Variants of a minibinder against an RNase III domain

The target was the RNase III domain of Ribonuclease 3 from Wigglesworthia glossinidia brevipalpis.

Target sequence: FNKLQKKMGYLFHNNIILKQALTHRSFSSKNNERLEFLGDSILNYIISDALYNNFTNIPEGKLSQMRSYLVRGNTLAEIAREFCLGDYLILGIGEVKTGGKNRDSILSNAMEAIIGGIFLDSN

Starting binder sequence: NLKERAGAFRLIATYLVVEAFEDLGDTEAALKFLEKLDRIAAAEPDKDYEEQKEIFARIRRRIQ

Folding the sequences together gives this model.
Amino acid sequence: FNKLQKKMGYLFHNNIILKQALTHRSFSSKNNERLEFLGDSILNYIISDALYNNFTNIPEGKLSQMRSYLVRGNTLAEIAREFCLGDYLILGIGEVKTGGKNRDSILSNAMEAIIGGIFLDSN
Amino acid sequence: NLKERAGAFRLIATYLVVEAFEDLGDTEAALKFLEKLDRIAAAEPDKDYEEQKEIFARIRRRIQ
């Protein structure tokens, strides 16, 4: 986990949270779905804050449209790939066999769960 | 605390803002934004900014 945490720029105090964020529902009922739910809200905050501060002459309607486009998923999967996140995912054997560690939706959901995990662990 | 999470959230925000500038077709603004973030990342040496620098460099190459 140390290499992943260095790439992300955050060192978890409680590695159980990071492990749960990396756990897909195919592996365990104790998985990343609740962290993903929390992380979705935090991600929207990150996007809104970034857009507000960097596009100062763009009206609200356009900012909202840009935010909606950015949350759609490909960008989070791209970030996950920069972190090599697929190597750390905890997947059930069926998902492993079908190449789940490279699936955009699994990577995106894990990124949201990690965002939620960082928020809880740093709080 | 907020400082502990700032590096990770800044990295995620960097990807999002660059994507937003690319969506607008403004590559020059995206590059200026990355230059600004390179300076900010260098100002916080107690984070693993070497990994962030490499990521920023890859984003810069993708834009160009």
């Amino acid at each position: 986990f140390n290499k992943l945490q260095k790439k992300m720029g955050y060192l978890f105090h409680n590695n159980i949270i990071l492990k749960q964020a990396l756990t897909h529902r195919s592996f365990s009922s104790k998985n990343n779905e609740r962290l993903e739910f929390l992380g979705d809200s935090i991600l929207n905050y990150i996007i809104s804050d970034a857009l507000y501060n960097n596009f100062t002459n763009i009206p609200e309607g356009k900012l909202s449209q840009m935010r909606s486009y950015l949350v759609r998923g490909n960008t989070l999967a791209e970030i996950a790939r920069e972190f090599c996140l697929g190597d750390y995912l905890i997947l059930g054997i069926g998902e492993v066999k079908t190449g789940g560690k490279n699936r955009d939706s699994i990577l995106s959901n894990a990124m949201e769960a990690i965002i939620g995990g960082i928020f809880l662990d740093s709080n | 605390n907020l400082k502990e999470r700032a590096g990770a959230f800044r990295l995620i925000a960097t990807y999002l803002v660059v994507e937003a500038f690319e969506d607008l077709g403004d590559t020059e603004a995206a590059l200026k934004f990355l230059e600004k973030l390179d300076r900010i990342a260098a100002a916080e040496p107690d984070k693993d900014y070497e990994e962030q620098k490499e990521i920023f460099a890859r984003i810069r190459r993708r834009i160009q």

Nothing was measured in a lab: both the structures and the effects of mutations were computed predictions.

The first variant carried Ala13Leu and Glu19Tyr, and with this pair the binder's predicted affinity for the target fell. Both positions lay on the binder's first helix. Ala13 had only grazed the target's Ile46 and Ala50, while Glu19 had rested against the target's Leu70, near the like charge of Glu78. The variant could not be placed reliably on the target, so there were no new contacts to examine. Either larger side chain might have crowded the interface, and the starting design remained the incumbent, the best so far.

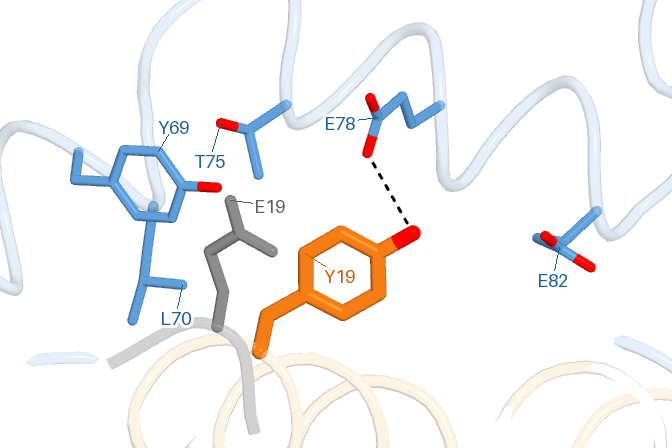
Glu19Tyr is shown with the old side chain in gray, the new one in orange, and target residues including Leu70, Thr75 and Glu78 in blue. In every panel, a dashed line is a polar contact in that particular model; some don't hold up in repeat predictions, and the text doesn't count them.

Next came Asn1Thr with Tyr15Arg. Put simply, the pair was predicted to make the binder stick far less tightly. At the binder's tip, Asn1 had made a backbone-to-backbone hydrogen bond with the target's Ser122. On the first helix, Tyr15 had leaned on the target's Ile79 and Glu82, hydrogen bonding to the latter. No convincing bound arrangement emerged for the variant. Since a backbone bond need not depend on the side chain, trading the aromatic ring for a flexible, charged arginine seemed the likelier cause.

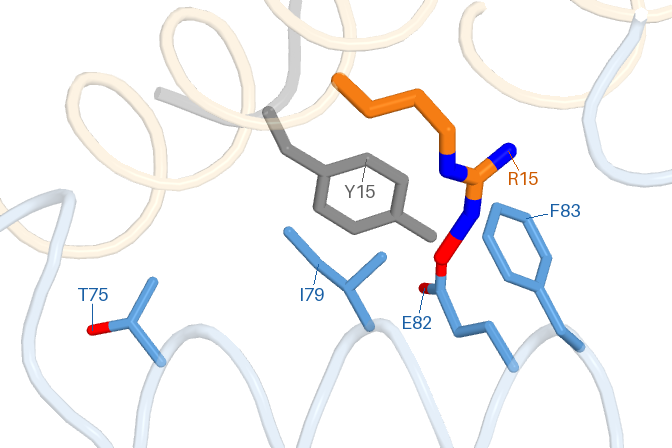
Tyr15Arg is shown beside the target's Thr75, Ile79, Glu82 and Phe83.

Glu19Tyr combined with Ala20Ile was expected to leave the strength of the complex about unchanged. Tyrosine removed the binder's negative charge near the target's Glu78 and lay against that residue, Thr75 and Ile79. Next door, binder position 20 exchanged the target's Phe55 for Leu70. Elsewhere, the binder's Asp23 gained a hydrogen bond to the target's Tyr69, but its Leu11 left target Phe83 and its Val17 left target Ala50 and Asn54. Gains and losses may have cancelled, and the incumbent stayed.

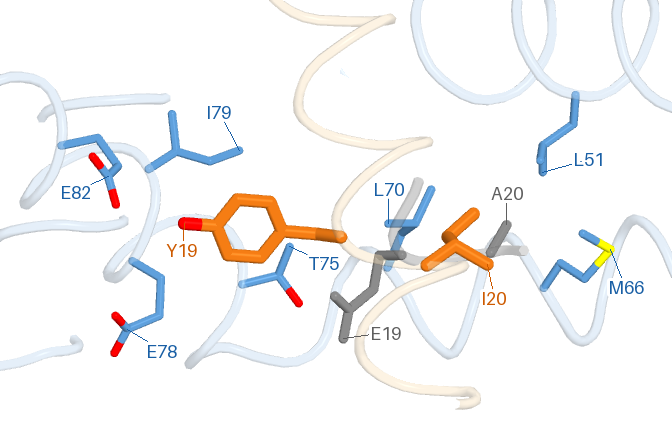
Glu19Tyr and Ala20Ile appear with target residues including Leu70, Thr75, Glu78 and Ile79.

With Ala8Lys and Ala20Leu, the computed affinity fell steeply. On the first helix, Ala8 had sat just within reach of the target's Met8, Gly9, Tyr10 and Ile118, and Ala20 had touched the target's Phe55. The variant had no dependable placement. A long, charged lysine plausibly suited the largely nonpolar surroundings of Ala8 poorly, especially as position 20 had already accepted a larger residue, but the two mutations were not separated.

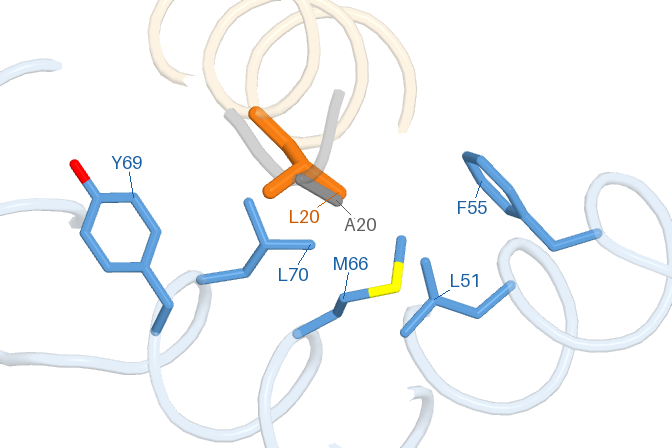
Ala20Leu is shown among the target's Leu51, Phe55, Met66, Tyr69 and Leu70.

In simple terms, Phe21Ile with Ile55Asn made the modelled binder stick less tightly. Isoleucine at position 21, on the first helix, still met the target's Phe55, as phenylalanine had. On the third helix, Ile55 had nestled against the target's Phe83, whereas the polar asparagine merely brushed the target's Lys7. The cost could have come from losing that hydrophobic contact, from losing the aromatic ring at 21, or from both.

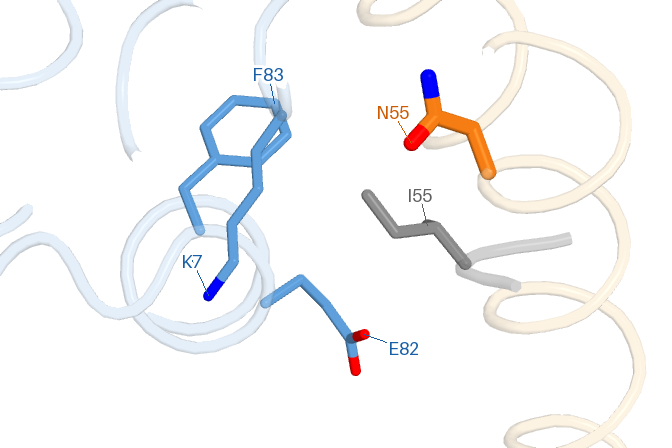
Ile55Asn is shown near the target's Lys7, Glu82 and Phe83.

Asn1Ser, on its own, was expected to strengthen the complex. Serine at the binder's tip made the same backbone hydrogen bond to the target's Ser122 that asparagine had made, so the contacts did not explain the gain. This variant became the incumbent, and Ser1 was carried forward.

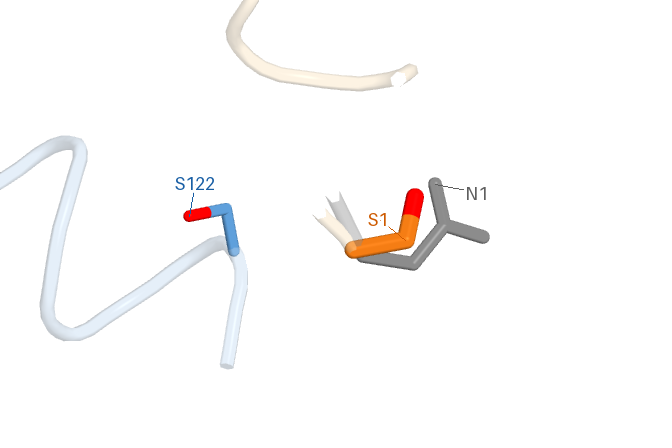
Asn1Ser is shown next to the target's Ser122.

With Arg58Met, on the third helix, predicted affinity dropped. Arginine had formed a salt bridge with the target's Glu82. Methionine hardly reached that glutamate, and the binder's Ile55 lost touch with it too. Methionine is long but uncharged, which suggested that the positive charge mattered here.

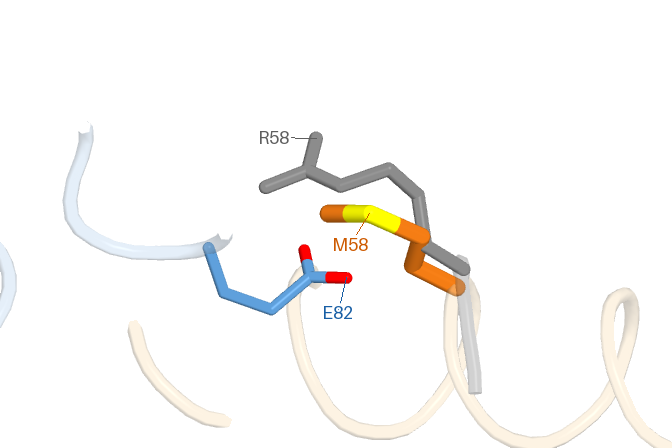
Arg58Met is shown opposite the target's Glu82.

Then came Arg5Gln and Tyr15Ala, which, put plainly, left the binder with a much looser predicted grip. Early in the first helix, Arg5 had stretched across the target's Tyr10, Ile118, Phe119 and Ser122, with a hydrogen bond to the serine. The binder's Tyr15 had covered the target's Ile79. No trustworthy complex was obtained. Both replacements were shorter and probably gave up packing surface, though neither could be blamed alone.

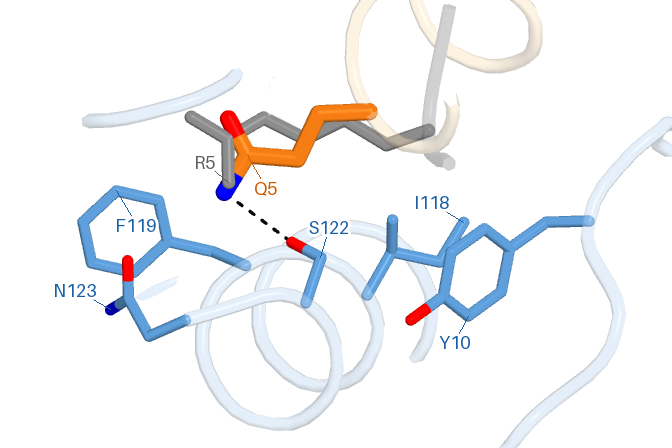
Arg5Gln appears with the target's Tyr10, Ile118, Phe119, Ser122 and Asn123.

Note that Phe33Trp, on the second helix, was expected to weaken the complex. Phenylalanine had rested on the target's Asn54, and tryptophan kept that contact while adding a hydrogen bond to it. The contacts therefore did not account for the loss. An extra hydrogen bond was no guarantee of a better design.

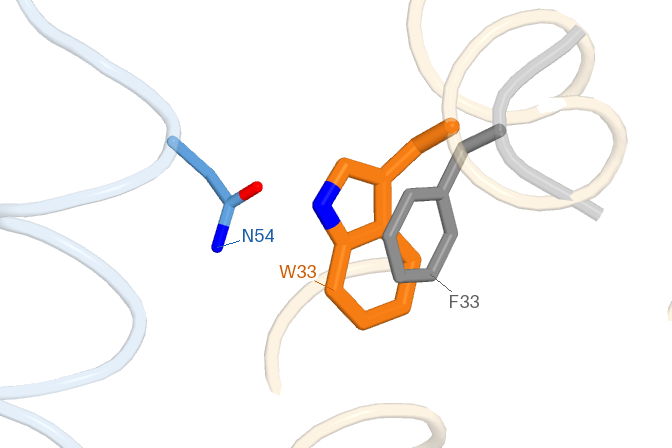
Phe33Trp is shown beside the target's Asn54.

With Ile12Leu and Tyr15Arg, modelled affinity fell a long way. On the first helix, Ile12 had fitted against the target's Ile79 and Ile115, and Tyr15 had shared Ile79 with it. Where the variant would sit was uncertain. Leucine's different branching may have mattered, but arginine at 15 had now appeared in two large losses, adding to the suspicion that it suited this hydrophobic patch badly.

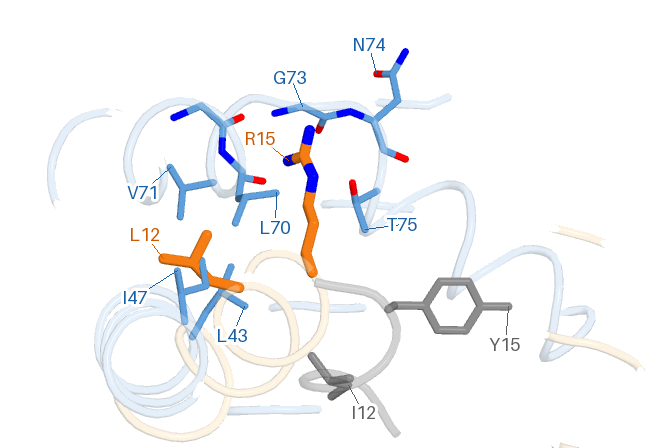
Ile12Leu and Tyr15Arg are shown with the variant laid onto the earlier design's pose, with target residues including Leu43, Ile47, Leu70 and Thr75.

Glu19His and Ala20Met, simply put, were predicted to make the binder stick more tightly. Histidine removed the like charge near the target's Glu78 and contacted Ile79 in place of Leu70. Where alanine had touched the target's Phe55, methionine reached Met66, Tyr69 and Leu70. The whole binder shifted, bringing its Ala8 against target Tyr10 and its Tyr15 against target Phe83, while some contacts disappeared, including the backbone bond from its Ser1 to target Ser122. Relief of repulsion and better filling of a nonpolar patch were both reasonable explanations. The mutations entered the incumbent together, with the credit unresolved.

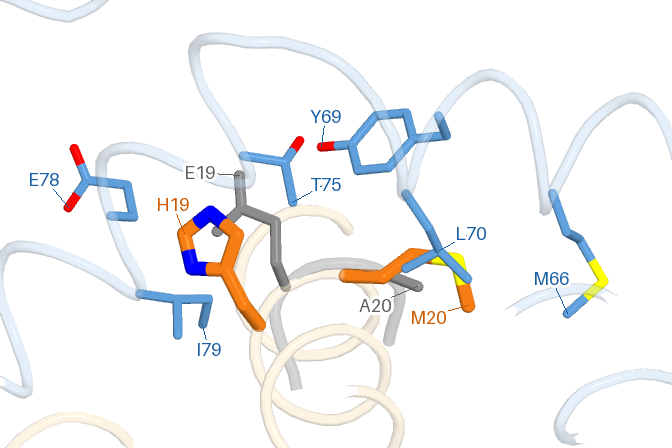
Ala20Met and Glu19His are shown with the old binder laid onto the new pose, near target residues including Met66, Tyr69, Leu70, Glu78 and Ile79.

With Tyr15Glu alone, predicted affinity dropped sharply. The tyrosine had lain against the target's Ile79 and Phe83. Glutamate kept Ile79, lost Phe83 and put a negative charge close to the target's Glu82. Other contacts rearranged, including the loss of a hydrogen bond from binder Lys36 to target Asn54. This variant isolated position 15 and, in line with the arginine and alanine variants, suggested that the site favored an uncharged aromatic ring.

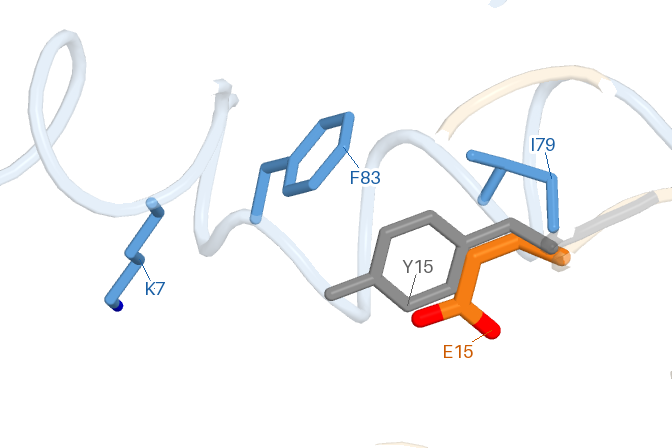
Tyr15Glu is shown with the target's Lys7, Ile79 and Phe83.

A pair on the third helix, Gln52Tyr and Arg58His, was expected to weaken the complex greatly. Gln52 had lain along the target's Lys7, whereas tyrosine only skimmed Gly9. Arg58 had held the target's Glu82 through both a salt bridge and a hydrogen bond to its backbone, and the shorter, mostly neutral histidine made neither. The binder's Glu51 also came away from target Lys6 and Lys7. The result agreed with Arg58Met, although the tyrosine may have added to the damage.

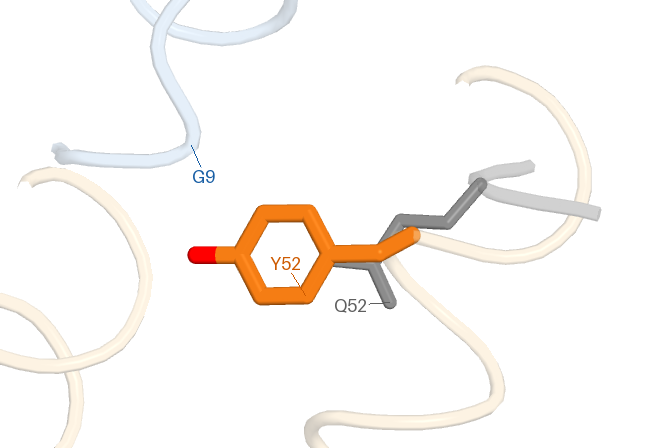
Gln52Tyr is shown near the target's Gly9, with the old binder laid onto the new pose.

With Val17Ile and Asp48Gly, computed affinity rose. On the first helix, valine had scarcely reached the target's Phe55 and Leu70, and isoleucine, one carbon larger, settled against Phe55. In the loop before the third helix, position 48 made only glancing contact with the target's Lys6 before and after. Nearby, however, binder Lys47 gained contact with target Gly9, and binder Gln52 formed a hydrogen bond to the backbone of target Lys6. Better hydrophobic reach, a more accommodating loop or both may have helped. Both mutations joined the incumbent.

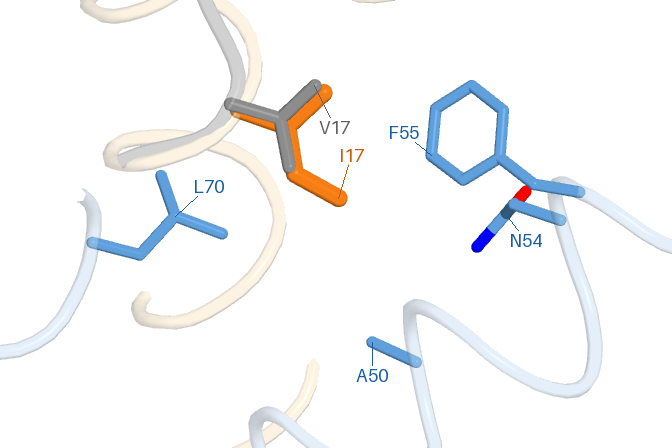
Val17Ile appears among the target's Ala50, Asn54, Phe55 and Leu70.

Put simply, Lys47Ser was predicted to make the binder hold on far less tightly. This loop lysine had rested on the target's Gly9 and Leu11, and serine made no lasting contact. The binder's Glu4 also lost its hydrogen bond to the target's His13, and gains elsewhere did not compensate. Because lysine's partners were uncharged, its long hydrocarbon stem may have been the useful part.

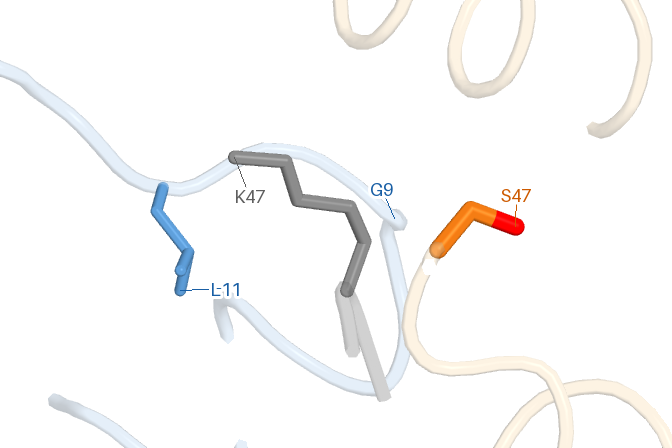
Lys47Ser is shown beside the target's Gly9 and Leu11.

Ala13Thr, on the first helix, was expected to leave the complex about as strong as before. Alanine had lightly touched the target's Ile46, Ile47 and Ala50, and threonine sat more fully against them. Perhaps the cost of putting a hydroxyl in nonpolar surroundings offset the added packing. The mutation was not kept.

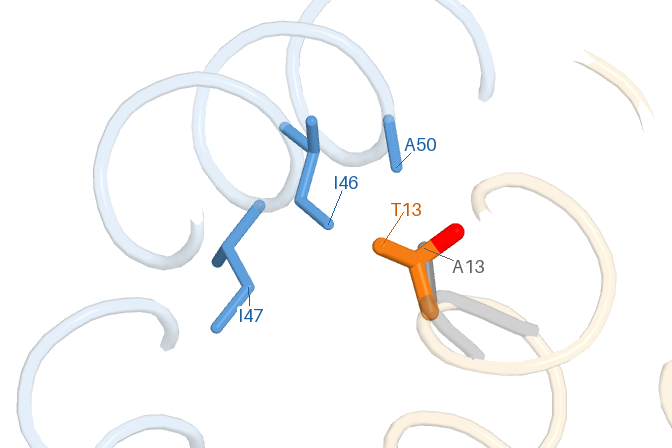
Ala13Thr is shown with the target's Ile46, Ile47 and Ala50.

The best design overall thus carried Asn1Ser, Val17Ile, Glu19His, Ala20Met and Asp48Gly, and it was predicted to bind far better than the starting design, with a confidently modelled interface.

Its sequence was: SLKERAGAFRLIATYLIVHMFEDLGDTEAALKFLEKLDRIAAAEPDKGYEEQKEIFARIRRRIQ

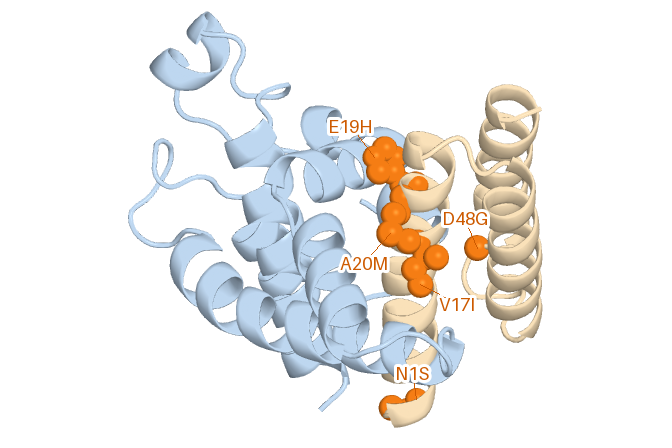
The whole final complex is shown with the target in pale blue, the binder in pale orange, and the side chains that differ from the start as orange spheres.

So what did the predictions favor against this target? At the center was a hydrophobic face on the binder's first helix. Its Phe9, Ile12 and Leu16 covered a target surface including Ile42, Ile46, Ile47, Leu70 and Ile115, although none was varied alone. The clearest preference was for tyrosine at binder position 15, against the target's Ile79 and Phe83. The best design also had isoleucine at 17 for target Phe55, histidine at 19 beside target Glu78, and methionine at 20 for target Met66, Tyr69 and Leu70, each supported only as part of a pair. Small residues looked safest at binder positions 8 and 13.

Around that center, the predictions favored long side chains: binder Arg58 paired with target Glu82, binder Lys47 lying on target Gly9 and Leu11, and, less certainly, binder Arg5 reaching target Phe119 and Ser122. They argued against shortening these, against placing acidic residues near the target's Glu82 and probably Glu78, and against enlarging the binder's Phe33 to tryptophan. Above all, they disfavored giving up the binder's Tyr15 for a small or charged side chain.